# Designing a minibinder against a nuclear transport factor 2 family protein

The target is a nuclear transport factor 2 family protein from a Chloroflexota bacterium: MTLTLEDREAIRDLFARQNLAYDRREAERTAAMFTEDGVLELMGSDLTFSGRDSIRAYMERLLEVTGDDYRHWTNSLAIEPVEGAPDEARVECYIAAFGMQDGSLRLAGRYFDHLRKVDGEWLFAHRRYEREYNLGTHSSSSWKLRE

The starting design is a 75-residue minibinder: MKKEGGKMTKEQRKKLEKLLKELKEFKRNSKGLSEDQKRLTNYYIGLIKAVLELNFGRVDVFIKEVSEFIKEVRQ

Modelled complex:
């Protein structure tokens, strides 16, 4: 058990601040929540954005194209320590975004995050998004196996 | 200005899917691309995939931007 209660609360706050900053169109602030060498990975390793500038540019342009009428929620944060690395953590959680004008589900899936504590602050070192909504039939066999 | 801020039309979606296919071809045949062209190809692939997933936005200007990039790469 290498994570304190304070660490776990700071991590939960980081996830909340990330969603709110992005939804408020603060792409630079959102990218600053990554480590300087941080990586945003989308739908496989060949879709990665490395470093704060690359992440910020991607997020900023996406916000410009898609507008600001949807919001992101993360929940079910499973926070795990990294053995032998007291300043690191892994988090798996659900992510969903809903349109505010029509209530429609715009995306849903999971984040698989690697976090690093830098100068007393928890930051995203690697964030991987895996889409799970609309991958096939909505009765999806991927969820049946968990029962 | 028109057709912005809503669900994408079938025509807009088809255009984005075509652009995505062309960009994936660039990624597969990347030996002749500059470093900036490789970075922009990956950047636009990521953006198109996200926009298609959300199925919402102001996409006409974006479609034009990506189309112009593809033309430049092929010149």
């Amino acid at each position: 058990m290498t994570l304190t209660l304070e660490d776990r609360e700071a991590i939960r706050d980081l996830f909340a601040r990330q969603n709110l900053a992005y939804d408020r169109r603060e792409a630079e602030r959102t990218a600053a929540m990554f480590t300087e060498d941080g990586v945003l990975e989308l739908m496989g390793s060949d879709l990665t954005f490395s470093g704060r500038d690359s992440i910020r540019a991607y997020m900023e342009r996406l916000l410009e194209v898609t507008g600001d009428d949807y919001r992101h929620w993360t929940n079910s944060l499973a926070i795990e320590p990294v053995e032998g690395a007291p300043d690191e953590a892994r988090v798996e959680c659900y992510i969903a975004a809903f349109g505010m004008q029509d209530g429609s589900l715009r995306l849903a899936g999971r984040y698989f995050d690697h976090l690093r504590k830098v100068d007393g602050e928890w930051l995203f070192a690697h964030r991987r998004y895996e889409r799970e909504y609309n991958l096939g039939t909505h009765s999806s066999s991927s969820w049946k196996l968990r029962e | 200005m028109k057709k912005e801020g809503g669900k994408m039309t079938k025509e807009q979606r088809k255009k984005l899917e075509k652009l995505l296919k062309e960009l994936k071809e660039f990624k597969r045949n990347s030996k002749g691309l500059s470093e900036d062209q490789k970075r922009l190809t990956n950047y636009y692939i990521g953006l198109i995939k996200a926009v298609l997933e959300l199925n919402f936005g102001r996409v006409d200007v974006f479609i034009k931007e990506v189309s112009e990039f593809i033309k430049e790469v092929r010149q």

The site combines a target helix bearing Y58, R61, L62, V65 and T66 with strand residues including L47, R106, L107 and Y129. The binder lays helix 2 against this surface, with further contacts from helix 1, helix 3 and the loop between helices 2 and 3.

All structures and outcomes here are computed, and none is confirmed by experiment. Each variant is made from the best design so far and compared with it.

## 1. E to I at position 53

In simulations of the complex, the variant with E to I at position 53 is predicted to bind far less favorably than the starting design. E53, in helix 2, rests against target L107, Y129 and R131 and hydrogen bonds to Y129. Isoleucine cannot make that side-chain bond, a plausible cause of the loss, although the variant has no reliable pose to inspect. E53 stays.

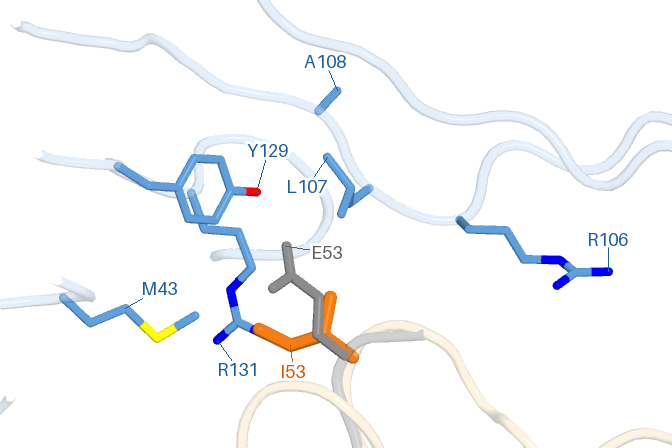
E to I at position 53, laid onto the earlier pose, with the old side chain gray, the new one orange and target residues including L107, Y129 and R131 blue. In every panel, a dashed line is a polar contact in that particular model; the description keeps to bonds found in a majority of the models.

## 2. F to L at position 62

F to L at position 62, in helix 3, is expected to raise affinity. F62 touches target V65, whereas leucine makes no lasting contact. Elsewhere, binder R58 gains a salt bridge to target E64, and binder A50 loses its packing against target L62. The smaller side chain may let the neighboring loop settle differently. The mutation is carried forward.

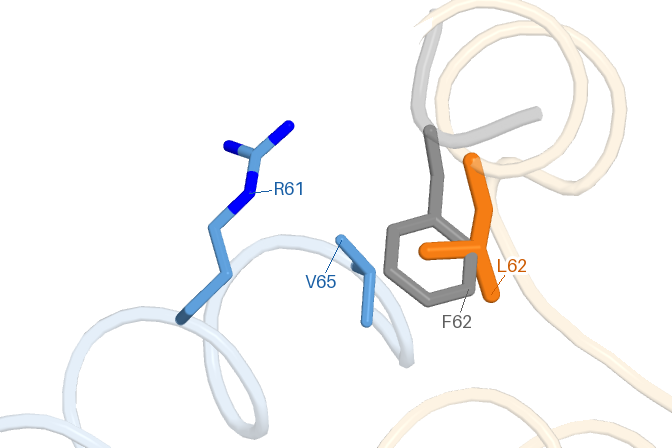
F to L at position 62, with target R61 and V65.

## 3. L to M at position 54

For L to M at position 54, we would expect stronger binding than for the best design so far. At the end of helix 2, both residues meet target T66, Y70 and R106. Contact with target L107 disappears, as do the links from binder N42 to target T48 and binder K49 to target M43. These losses do not explain the gain, though flexible, unbranched methionine may fit with less strain. M54 is kept.

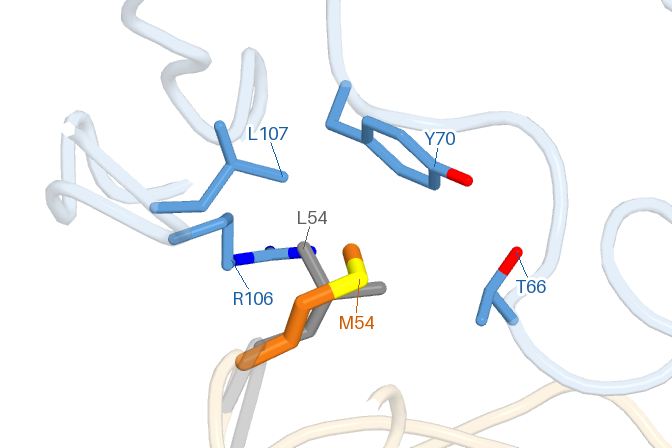
L to M at position 54, with target T66, Y70, R106 and L107.

## 4. F to L at position 56

With F to L at position 56 in place, the target is predicted to be engaged far worse. F56, in the loop after helix 2, lies against target D69 and R106. Its flat ring may suit the planar end of arginine better than leucine does, but the variant cannot be placed with confidence. F56 stays.

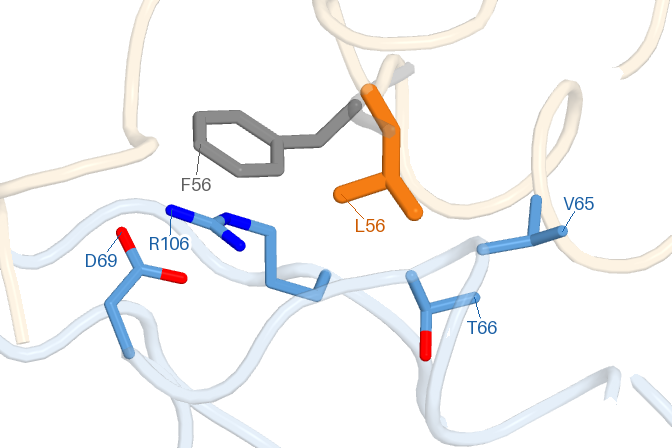
F to L at position 56, laid onto the earlier pose, with target V65, T66, D69 and R106.

## 5. L to A at position 62

In brief, the prediction for L to A at position 62 is much worse. Binder L62 has no persistent target contact, and the variant's pose is uncertain, so contacts offer no explanation. Since leucine outperforms both phenylalanine and alanine, a medium-sized side chain may best support the binder's own helix packing. Leucine remains.

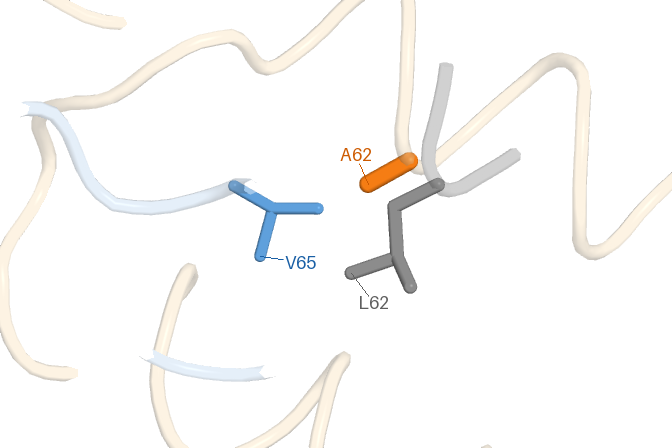
L to A at position 62, with target V65.

## 6. A to V at position 50

A to V at position 50 brings a predicted loss of affinity. In helix 2, A50 only grazes target Y58 and L62. Valine presses against that leucine, and binder N42 gains a hydrogen bond to the target T48 backbone. Added contact need not mean better fit: valine may crowd the interface, and it favors helices less than alanine. A50 stays.

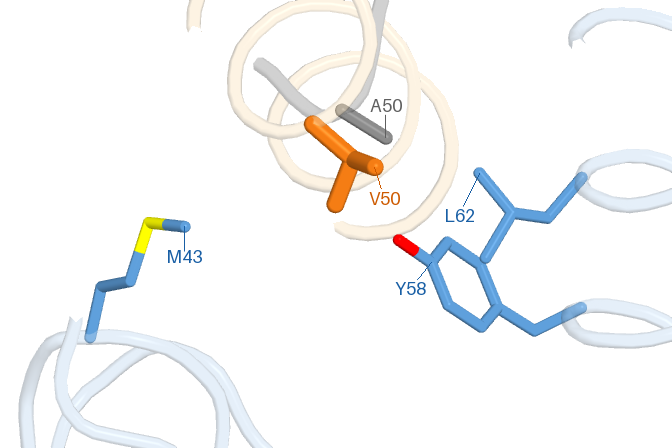
A to V at position 50, with target M43, Y58 and L62.

## 7. N to R at position 42

In the modelled complex, the variant with N to R at position 42 is expected to bind less favorably. This helix 2 position trades packing against target L47 for a hydrogen bond to the target T48 backbone. Its neighbor, binder Y43, leaves target R61 for target F49, A57 and the S54 backbone. The rearrangement apparently costs more than it returns, and N42 is retained.

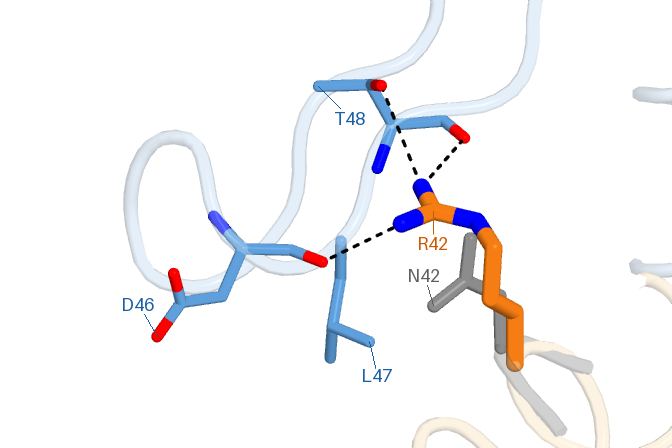
N to R at position 42, with target D46, L47 and T48.

## 8. K to I at position 7 and F to L at position 56

Together, K to I at position 7 and F to L at position 56 are expected to lower affinity sharply. Loop residue K7 has no stable target contact, while F56 meets target D69 and R106. No dependable pose emerges. The position 56 mutation alone does similar harm in variant 4, so it could account for the result. Neither mutation is kept.

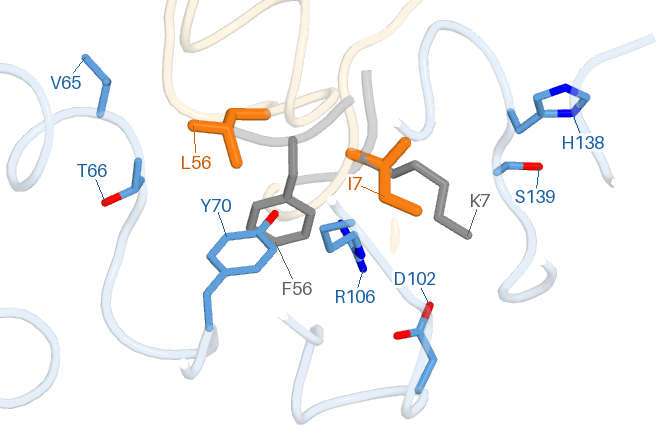
F to L at position 56 and K to I at position 7, with target residues including T66, Y70 and R106.

## 9. K to R at position 2 and E to D at position 65

For K to R at position 2 with E to D at position 65, we would expect binding about on par with the best design so far. Loop position 2 loses its salt bridge to target E64, while the shorter acid in helix 3 still pairs with target R61. Binder N42 exchanges contact with target L47 for a hydrogen bond to the target T48 backbone. The changes may be minor or may cancel, and neither mutation is adopted.

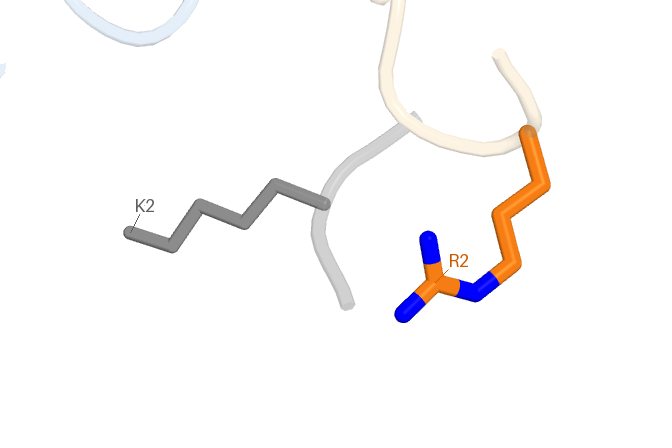
K to R at position 2, with the old binder laid onto the new pose and no target residue near enough to draw.

## 10. L to M at position 52 and M to V at position 54

With L to M at position 52 and M to V at position 54, both in helix 2, predicted engagement is far poorer. Position 52 loses a faint contact with target N134. V54 keeps target T66 and R106 but no longer reaches Y70, while binder V51 gains packing against target V65. Valine may be too short at position 54, although the two effects cannot be separated. Both mutations are dropped.

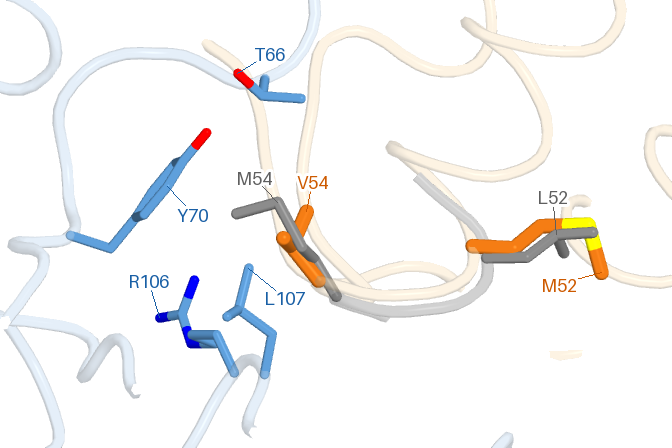
M to V at position 54 and L to M at position 52, with target T66, Y70, R106 and L107.

## 11. R to T at position 58

The computed verdict on R to T at position 58 is much worse. Loop residue R58 hydrogen bonds to the target E64 backbone, and its own backbone bonds to that of target V65. Short, branched threonine may lack the reach or alter the loop's shape, but no trustworthy pose is available to check this. The mutation is discarded.

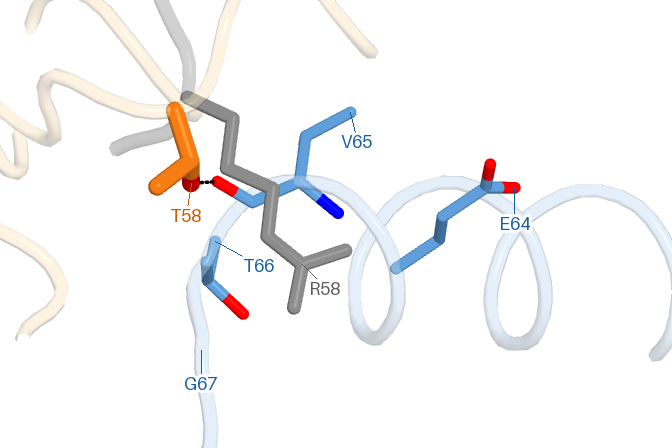
R to T at position 58, with target E64, V65, T66 and G67.

## 12. K to M at position 49 and R to K at position 58

K to M at position 49 with R to K at position 58 gives a predicted affinity gain. In helix 2, K49 only brushes target M43, whereas M49 packs against it, a sensible pairing of nonpolar side chains. K58 preserves the backbone bond to target V65 and lies along target E64 and V65, in place of arginine's hydrogen bond to E64. Either mutation could be responsible, and both go forward.

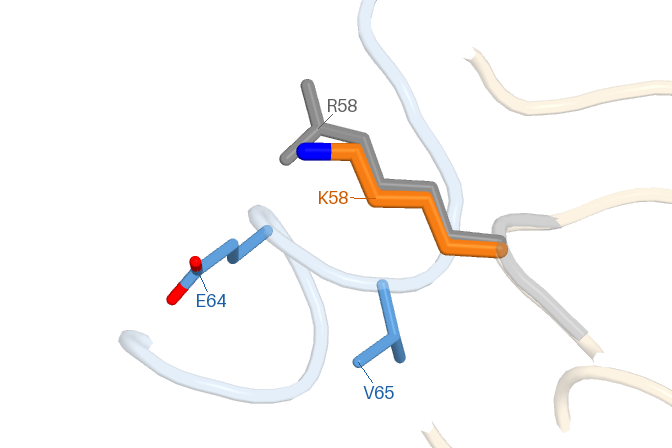
R to K at position 58, with target E64 and V65.

## 13. F to L at position 56

Built on this updated design, the variant with F to L at position 56 is predicted to bind less favorably. This time the contacts can be read: leucine keeps target R106 but exchanges D69 for T66 and Y70. The backbones of binder M54 and N55 gain hydrogen bonds to target R106, and M54 reaches target L107. These additions apparently fail to make up for the aromatic ring, and F56 stays.

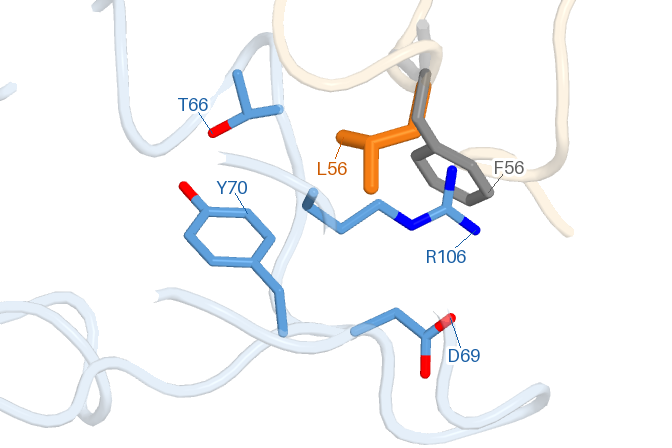
F to L at position 56, with target T66, D69, Y70 and R106.

## 14. V to A at position 51

V to A at position 51 is expected to lower affinity. V51, in helix 2, lightly touches target V65 and T66, while alanine holds no steady contact. Even marginal nonpolar bulk may help fill the interface or brace the binder. V51 is retained.

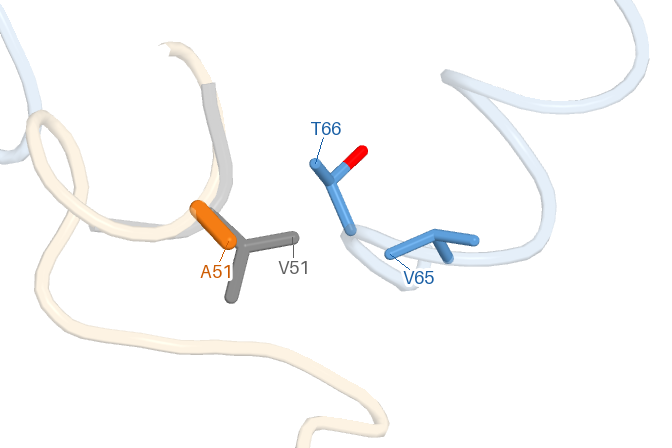
V to A at position 51, with target V65 and T66.

## 15. Y to L at position 43 and N to S at position 55

For Y to L at position 43 with N to S at position 55, we would expect stronger binding. In helix 2, L43 rests on target Y58 and R61, as tyrosine does. Neither residue at loop position 55 consistently touches the target. Binder E53 gains contact with target W143, but the contacts do not reveal which mutation helps. Both are carried forward.

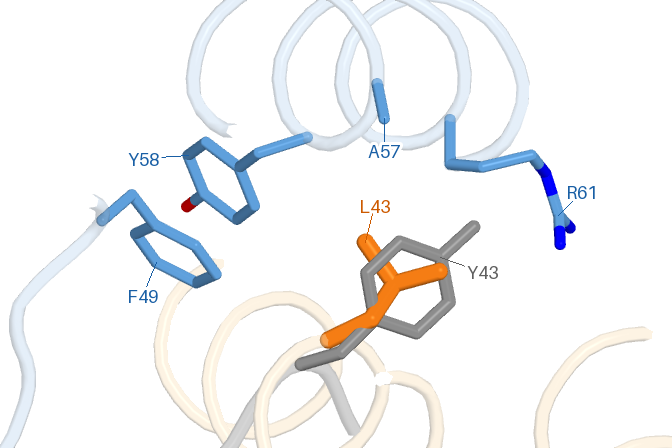
Y to L at position 43, with target F49, A57, Y58 and R61.

## 16. Y to R at position 44 and V to I at position 51

With Y to R at position 44 and V to I at position 51, both in helix 2, the target is predicted to be engaged about equally well. Position 44 loses a glancing contact with target R61. I51 sits more fully against target V65 and T66, and binder L43 reaches target A57. The added packing brings no clear net benefit in this pair, so neither mutation is kept.

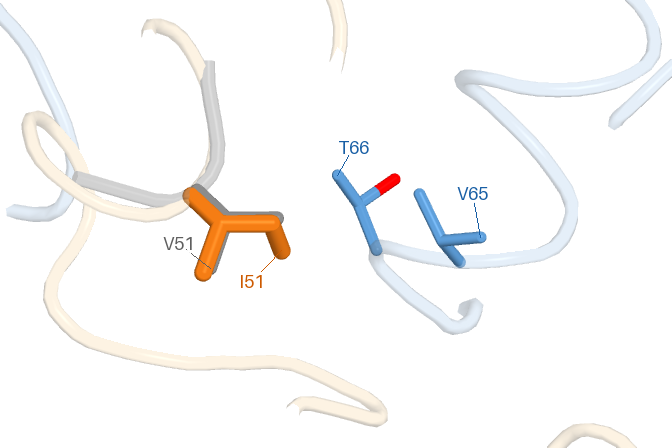
V to I at position 51, with target V65 and T66.

## 17. G to N at position 46

Put briefly, G to N at position 46 is predicted to be far worse. The G46 backbone, in helix 2, hydrogen bonds to target Y58. Asparagine instead meets target L47 and F49, and the binder shifts. Binder K27, N42 and L43 lose their respective contacts with target D46, T48 and Y58, while binder G5 and K7 find target R106 and binder A50 meets target Y58. Glycine probably permits a close approach that asparagine blocks. G46 stays.

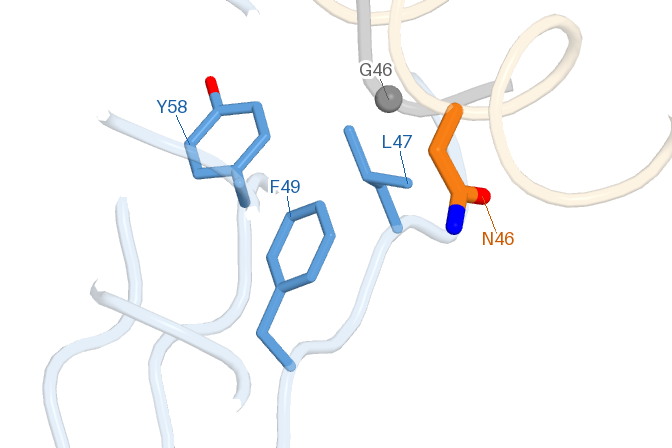
G to N at position 46, with target L47, F49 and Y58.

## 18. L to W at position 20

L to W at position 20 leaves predicted affinity roughly unchanged. Neither side chain at this helix 1 position keeps contact with the target, which may explain the tolerance. Binder E53 loses its contact with target W143 at no evident cost. The mutation is not adopted.

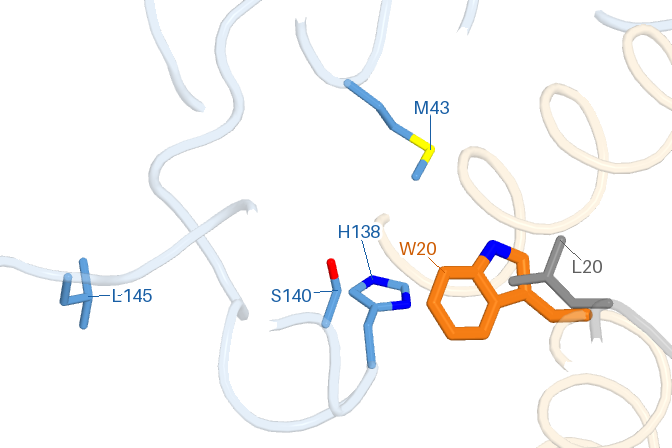
L to W at position 20, with target M43, H138, S140 and L145.

## The final design and what the target favors

The best design overall is variant 15: MKKEGGKMTKEQRKKLEKLLKELKEFKRNSKGLSEDQKRLTNLYIGLIMAVLEMSFGKVDVLIKEVSEFIKEVRQ

It carries Y to L at position 43, K to M at position 49, L to M at position 54, N to S at position 55, R to K at position 58 and F to L at position 62. It is predicted to bind far better than the starting design, and its interface is modelled with confidence.

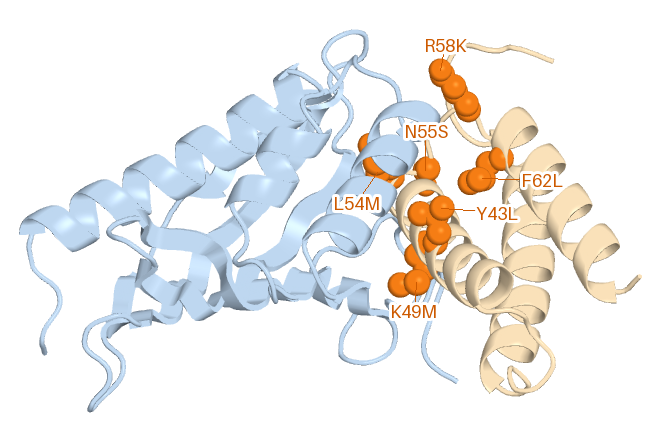
The final complex, with the target pale blue, the binder pale orange and side chains that differ from the start as orange spheres.

The predictions favor a close-fitting, largely nonpolar face on helix 2. Binder L43 and L47 cover target Y58 and R61, binder I45 and M49 meet target L47, and M49 also reaches target M43 and L145. Binder L52 rests on target W143, and the long, flexible M54 spans target T66, Y70 and R106. Among these, glycine is favored at position 46, alanine at 50, and more bulk than alanine at 51.

Polar contacts surround this face. Glutamate at position 53 bonds to target Y129, an acid at 65 pairs with target R61, and binder K27 and N42 bond to the target backbone at D46 and T48. Beyond helix 2, the predictions favor an aromatic ring at 56, a long basic residue at 58 beside target E64 and V65, and leucine at 62 despite its lack of steady contact.

They disfavor enlarging positions 46 and 50, trimming 51 or 62 to alanine, and placing arginine at 42, isoleucine at 53, leucine at 56 or threonine at 58.